Mutating a nanobody against a tetratricopeptide repeat protein

The target is a tetratricopeptide repeat protein from Hyphomicrobiales: MMMDIVADVLLMLSSFALRTQFLEKATFYSRVGVALYPEDVRLREIYAYALLVDGKIAEAKDALESITSNSRNVAFLRMKILLQLSPPSGERQNAIKIYLRKEYV

The starting binder is a nanobody: QVQLVESGGGLVQPGGSLRLSCVASGFTFSFVPMNWFRQAPGKEREFVAGVGGIRGRAYYADSVKGRFTVSRDDAKNTVYLQMNSLKPEDTGVYYCKRPRYSGLPALWGQGTQVTVSS

Folding the sequences together gives this model.
């Protein structure tokens, strides 16, 4: 019970650090969150996002590999990573189409 | 030298069970998350299951949830994947991976073949 509160606090700290552009703290809080609560998809998503904003594209891609849910957030992050990696237009267009569709969980 | 070595693969009938092991050497296993991936012939590698390093909490792909159980034994530097109710679509090479994490590069094992066939 008390440990669920800790996950929520780490998520809030990660989000706040991102909004205030303290990227090192955002990456740190989200990394701790994933280490303690790896089953919490919200923490894995914000960790991948923090890594992406911090320019750590390969690490962000690795962080997303374990997320199998069909969420709009994950589709967005995958689209952004492909755009940053500059792949051929076909793969990029497919990622954009996936993000823009309305069938998310 | 750091490495991961998988074992326990084999041929099994549908509905059967297998237990995979992944032994790590050359690094401290504690606090390091470990993941299992699989690759079917002609397909991309896909996530199967993982276990966190601090509290040992498990997370699963939807396709294996309820059938597979991942666990770790830090004293033996070993991660296990218990696979029950196996289906032909579970066929592939199973890899354990230490994901890229906090300055550590990603590390893959060599894989162990699992074949589910009549």
């Amino acid at each position: 019970m008390m440990m669920d509160i800790v996950a929520d606090v780490l998520l809030m700290l990660s989000s706040f650090a991102l909004r205030t552009q303290f990227l090192e703290k955002a990456t740190f809080y989200s990394r701790v969150g994933v280490a303690l609560y790896p089953e919490d998809v919200r923490l894995r998503e914000i960790y991948a996002y923090a890594l992406l904003v911090d320019g750590k594209i390969a690490e962000a891609k690795d962080a997303l590999e374990s997320i199998t849910s069909n969420s709009r957030n994950v589709a967005f992050l995958r689209m952004k990573i492909l755009l940053q990696l500059s792949p051929p237009s076909g793969e990029r267009q497919n990622a954009i189409k996936i993000y823009l569709r309305k069938e998310y969980v | 030298q750091v490495q991961l070595v998988e074992s326990g693969g084999g041929l099994v009938q549908p509905g059967g069970s297998l237990r995979l092991s992944c032994v790590a050497s050359g690094f401290t296993f504690s606090f390091v998350p470990m993941n299992w991936f699989r690759q079917a012939p002609g397909k991309e590698r896909e996530f199967v299951a993982g276990v966190g390093g601090i509290r040992g909490r498990a997370y699963y792909a939807d396709s294996v949830k309820g059938r597979f159980t991942v666990s770790r034994d830090d004293a033996k530097n070993t991660v296990y994947l218990q696979m029950n109710s196996l289906k032909p679509e579970d066929t592939g090479v199973y890899y354990c991976k230490r994901p890229r994490y906090s300055g550590l590069p990603a590390l893959w094992g060599q894989g162990t073949q699992v074949t589910v066939s009549s």

The site is largely helical. Target residues Val34, Ala35, Leu36, Tyr37 and Pro38 form a mostly nonpolar stretch, Glu39, Glu59, Asp62 and Glu65 carry negative charge, and Arg31 and Arg44 carry positive charge. All structures and binding effects here are computed, not measured. Numbering is sequential along each chain and follows no antibody scheme. Each trial is compared with its parent, the best design so far.

The first trial changes binder serine 102 to aspartate, in CDR3, and the prediction is strongly stabilizing for binding. Serine only grazes target Arg31 and Glu59. Aspartate forms a salt bridge with Arg31 and a backbone hydrogen bond with Glu59, so charge pairing probably explains much of the gain. The mutation is kept.

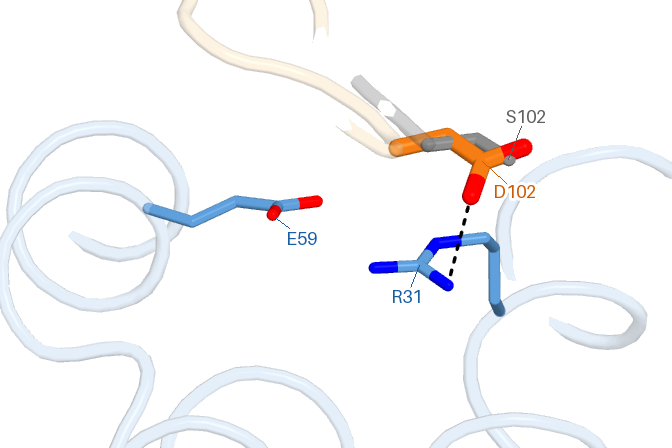
Serine 102 to aspartate, with the old side chain gray, the new one orange, and target Arg31 and Glu59 blue. The close-ups each come from a single predicted structure, whose polar contacts are dashed; some don't hold up in repeat predictions, and the text doesn't count them.

After arginine 57 to lysine in CDR2 and tyrosine 101 to leucine in CDR3, the binder is predicted to bind far more loosely. Lysine retains the charge but loses the salt bridge to target Glu39 and the contacts with Tyr37 and Pro38 beside it. Leucine gives up tyrosine's contact with target Arg31. Either mutation could be responsible.

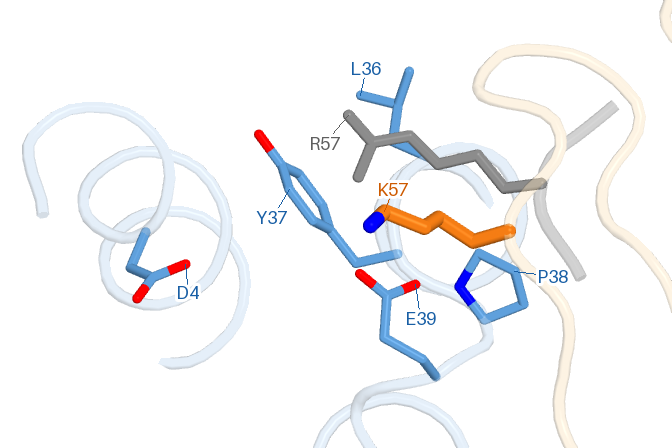
Arginine 57 to lysine, near target Tyr37, Pro38 and Glu39.

If arginine 55 to leucine and tyrosine 59 to tryptophan go ahead in CDR2, the parent is expected to remain much the better binder. Leucine meets target Leu36, and tryptophan extends to target Glu39 and Arg44, but binder Arg100 and Asp102 lose their salt bridges. Added contact in one loop may come at another's expense.

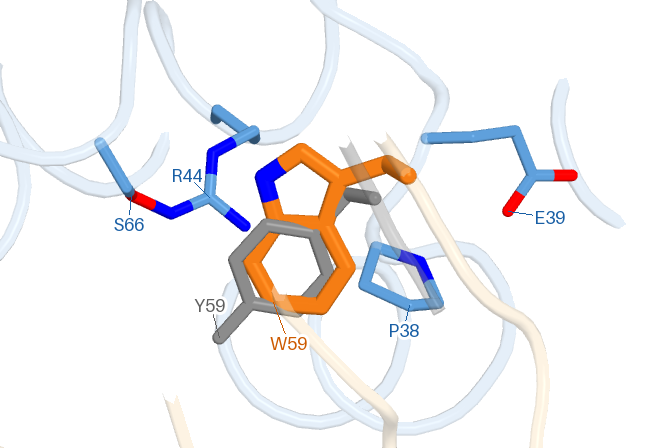
Tyrosine 59 to tryptophan, with target Pro38, Glu39, Arg44 and Ser66.

With alanine 106 to serine in CDR3, the modelled grip loosens. Both side chains merely brush target Asp62, and the contacts do not explain the loss.

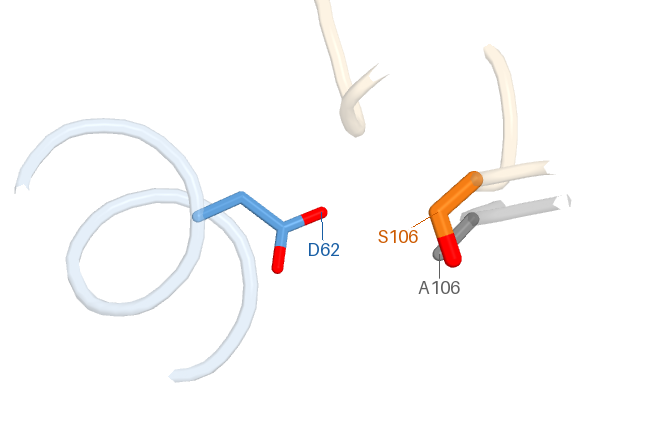
Alanine 106 to serine, beside target Asp62.

For arginine 100 to alanine in CDR3, the computed verdict is stabilizing. The salt bridge to target Asp62 disappears, yet alanine keeps the backbone hydrogen bond to it and still touches target Ala58 and Glu59. Binder Gly103 gains a backbone hydrogen bond to that glutamate, suggesting that a small side chain lets the loop settle better. This variant becomes the parent.

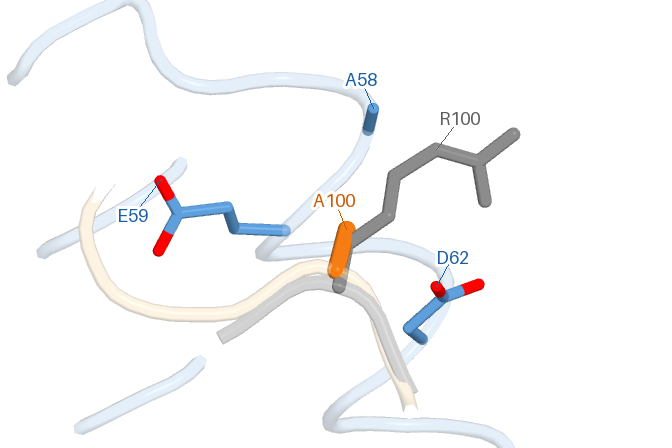
Arginine 100 to alanine, with target Ala58, Glu59 and Asp62.

After arginine 57 to leucine and aspartate 102 to tyrosine, predicted binding is far weaker. Uncharged replacements cannot keep the salt bridges to target Glu39 and Arg31. Leucine hardly reaches the surface, while tyrosine still lies against Arg31 but lacks the backbone hydrogen bond to target Glu59.

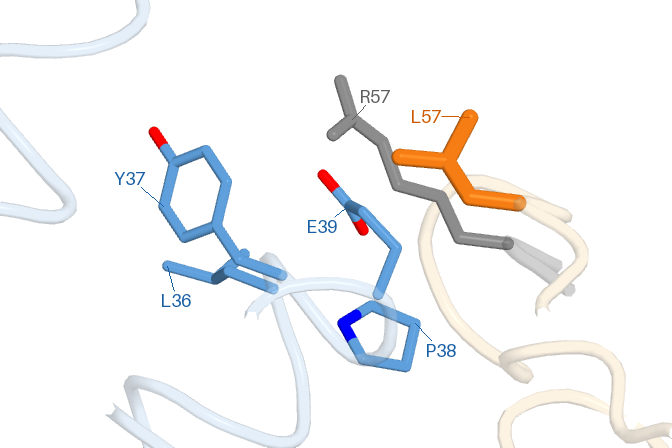
Arginine 57 to leucine, near target Leu36, Pro38 and Glu39.

If tyrosine 59 to isoleucine and tyrosine 101 to aspartate go ahead, the parent is predicted to bind far better. Its Tyr59 rests against target Pro38, Arg44 and Ser66, and its Tyr101 against target Arg31. The variant cannot be placed reliably on the target, so its contacts are unknown.

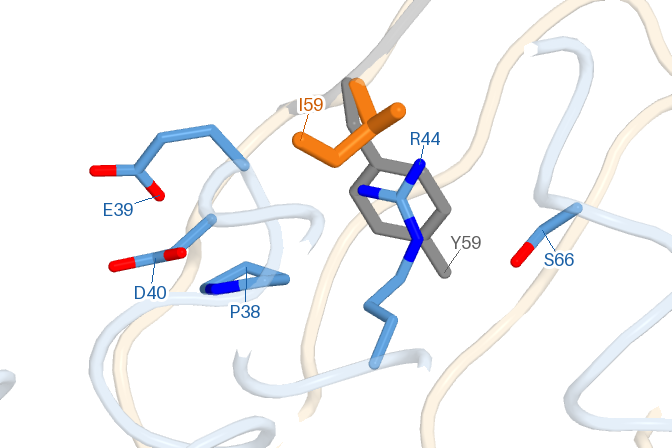
Tyrosine 59 to isoleucine, laid onto the parent's pose, with target Pro38, Arg44 and Ser66.

With proline 99 to aspartate and aspartate 102 to serine, the computed grip loosens sharply. Where proline touches target Asp62, the new aspartate brings like charges together, and serine forfeits the salt bridge to target Arg31. Both repulsion and lost attraction plausibly contribute.

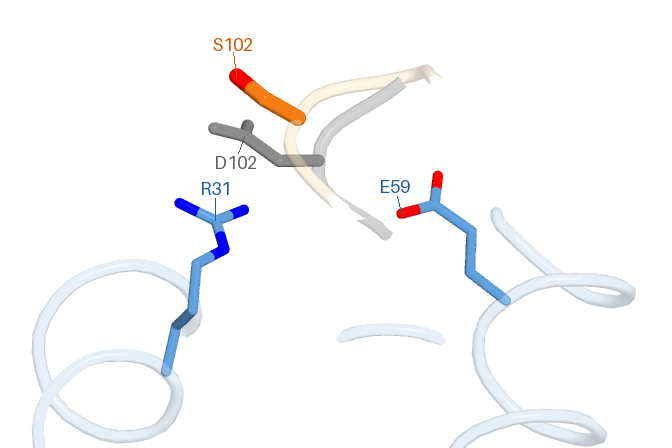
Aspartate 102 to serine, with target Arg31 and Glu59.

The next trial changes proline 33 to tyrosine in CDR1 and glycine 53 to serine in CDR2, and the prediction is stabilizing. Neither original residue touches the target steadily. Tyrosine now reaches target Val34 and Arg44, hydrogen bonding to the latter, while serine settles against target Ala35 with a hydrogen bond between their backbones. Binder Tyr59 also gains a hydrogen bond to target Arg44. The credit cannot be divided, and both mutations are carried forward.

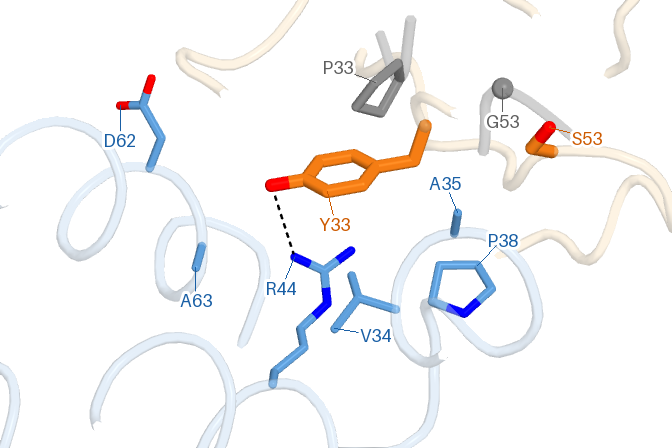
Proline 33 to tyrosine and glycine 53 to serine, with target Val34, Ala35 and Arg44.

After glycine 52 to tyrosine in CDR2, the binder is expected to hold far more loosely. Glycine skims target Ala35 and Pro38, whereas tyrosine presses against Ala35 and the pose shifts. Binder Tyr33 and Ser53 lose their hydrogen bonds. There seems to be too little room for a ring.

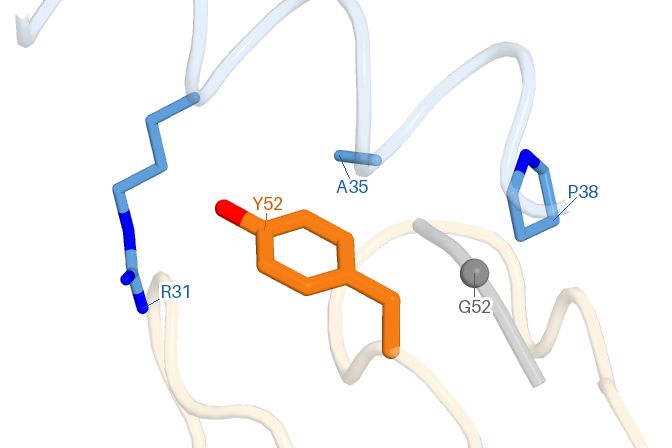
Glycine 52 to tyrosine, with target Arg31, Ala35 and Pro38.

If tyrosine 59 to phenylalanine and proline 99 to asparagine go ahead, the parent stays far ahead in predicted binding. Phenylalanine has no hydroxyl to hydrogen bond with target Arg44, and it also leaves target Pro38. Asparagine gains a hydrogen bond to the backbone of target Asp62, but binder Asp102 loses its salt bridge.

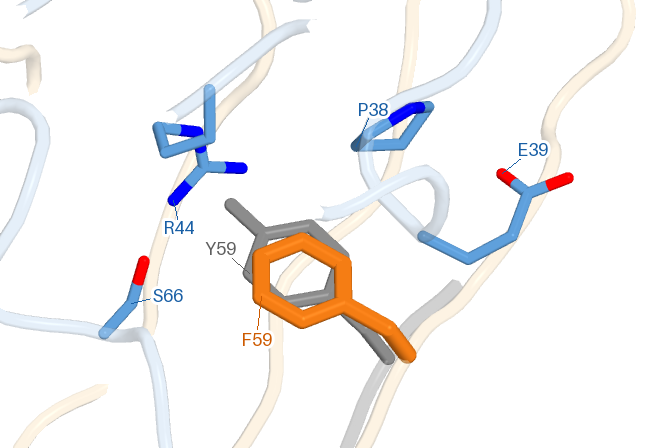
Tyrosine 59 to phenylalanine, with target Pro38, Glu39, Arg44 and Ser66.

With serine 53 to glycine and alanine 100 to aspartate, the modelled grip loosens greatly, and no dependable pose emerges. In the parent, Ser53 bonds to target Ala35, and Ala100 lies by target Glu59 and Asp62. Those acids might repel an aspartate, though the trial does not isolate this effect.

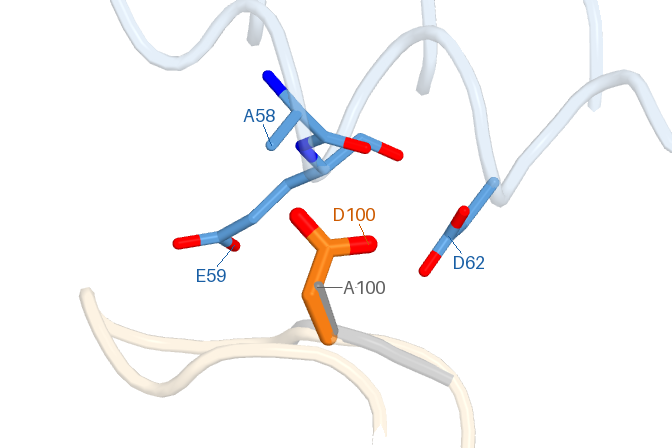
Alanine 100 to aspartate, laid onto the parent's pose, with target Ala58, Glu59 and Asp62.

For phenylalanine 31 to isoleucine in CDR1 with arginine 55 to leucine, the computed verdict is neutral. Binder residue 31 only grazes target Ala35 in either form. Leucine gains contact with target Leu36 and Tyr37, while binder Ser53 loses some with target Ala35. The parent is retained.

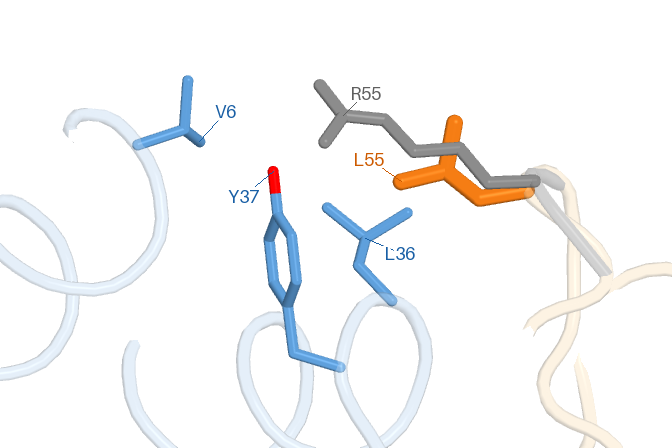
Arginine 55 to leucine, with target Val6, Leu36 and Tyr37.

After phenylalanine 31 to isoleucine and alanine 106 to serine, the binder is predicted to bind much as before, and neither is kept. Both positions remain marginal to the interface. Binder Tyr33 and Ser53 lose their hydrogen bonds, perhaps offset by gains that include one from binder Asn35 to target Glu65. The earlier cost of Ser106 apparently depends on context.

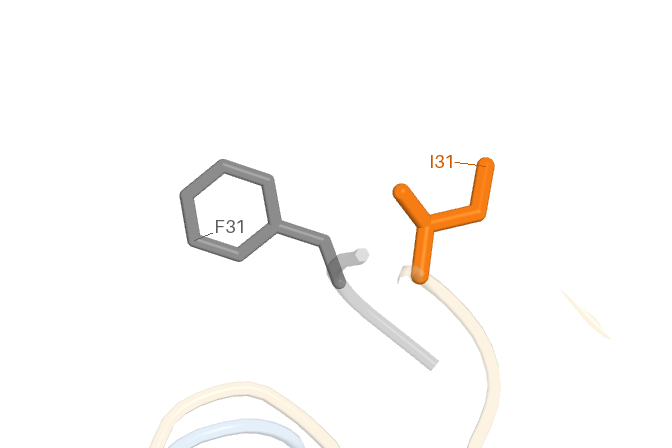
Phenylalanine 31 to isoleucine, with no target residue close enough to draw.

If tyrosine 33 to aspartate and glycine 52 to valine go ahead, the parent is expected to be far the better binder. Aspartate pairs with target Arg31 but abandons target Val34 and Arg44. Valine presses on target Ala35 and Pro38, the pose shifts, and binder Ser53 loses its backbone bond. The resemblance to the Tyr52 variant suggests crowding again.

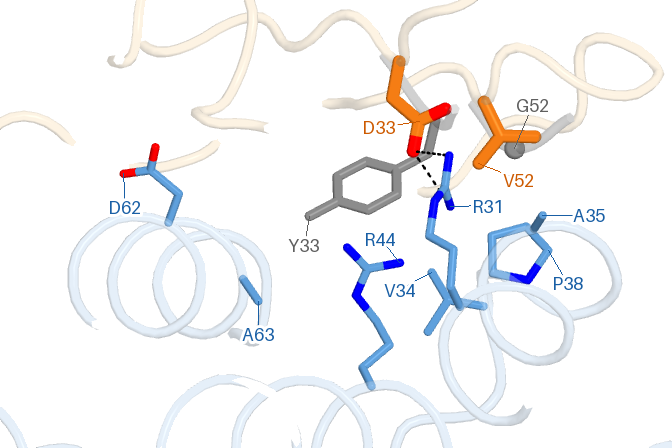
Tyrosine 33 to aspartate and glycine 52 to valine, with target Arg31, Val34, Ala35, Pro38 and Arg44.

With arginine 55 to leucine alone, the predicted grip neither tightens nor loosens, and the parent stands. Leucine lies against target Leu36 and Tyr37, where arginine scarcely makes contact, to no evident benefit. This points to tryptophan 59 as the likelier problem in their earlier pairing, although the parent differs.

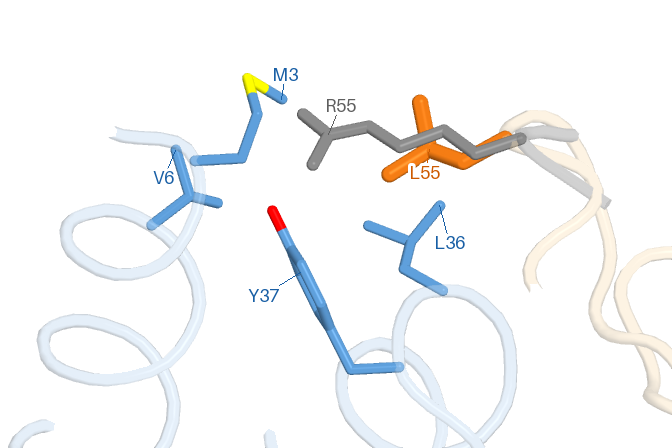
Arginine 55 to leucine, with target Met3, Val6, Leu36 and Tyr37.

For aspartate 102 to threonine, the prediction is strongly destabilizing. Threonine preserves the backbone hydrogen bond to target Glu59 but loses both the packing and the salt bridge with target Arg31. The carboxylate therefore appears to be what matters most here.

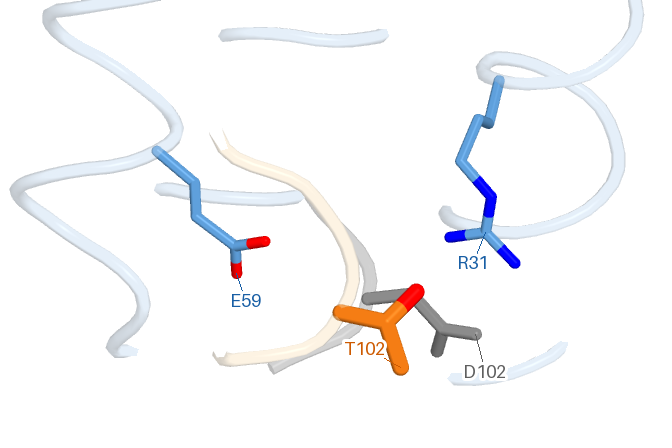
Aspartate 102 to threonine, with target Arg31 and Glu59.

The best design carries Tyr33, Ser53, Ala100 and Asp102, and is predicted to bind far better than the start, with a confidently modelled interface: QVQLVESGGGLVQPGGSLRLSCVASGFTFSFVYMNWFRQAPGKEREFVAGVGSIRGRAYYADSVKGRFTVSRDDAKNTVYLQMNSLKPEDTGVYYCKRPAYDGLPALWGQGTQVTVSS

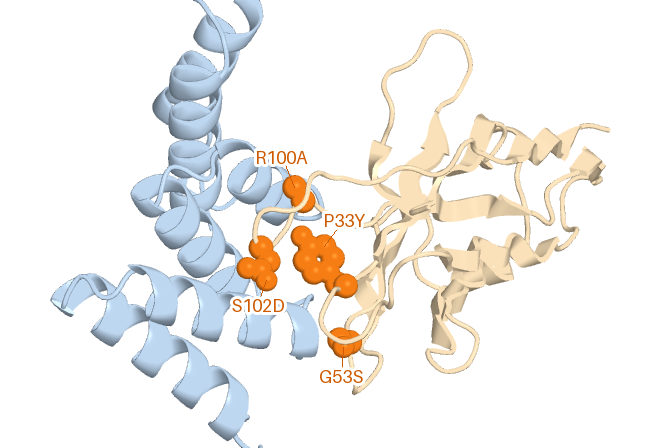
The final complex, with the target pale blue, the binder pale orange and the mutated side chains as orange spheres.

The predictions favor a binder that answers this target's charges at particular positions. The clearest case is Asp102 opposite target Arg31. Binder Arg57 pairs with target Glu39, though it is replaced only alongside other mutations. In the untested framework, Lys97 pairs with target Asp62 and Glu65, while binder Phe37 and Phe47 rest against target Glu65 and Ser66. The predictions also favor tyrosines at binder positions 33 and 59, hydrogen bonding to target Arg44, a serine at 53 (gained together with Tyr33) against target Ala35, and a small, uncharged residue at 100.

They disfavor bulk at binder position 52 and any loss of the charge at 102. Paired mutations also argue against acids at 99 or 100, near target Asp62, and against replacing binder Tyr59 or Tyr101. Extra nonpolar contact at binder position 55 brings no predicted gain.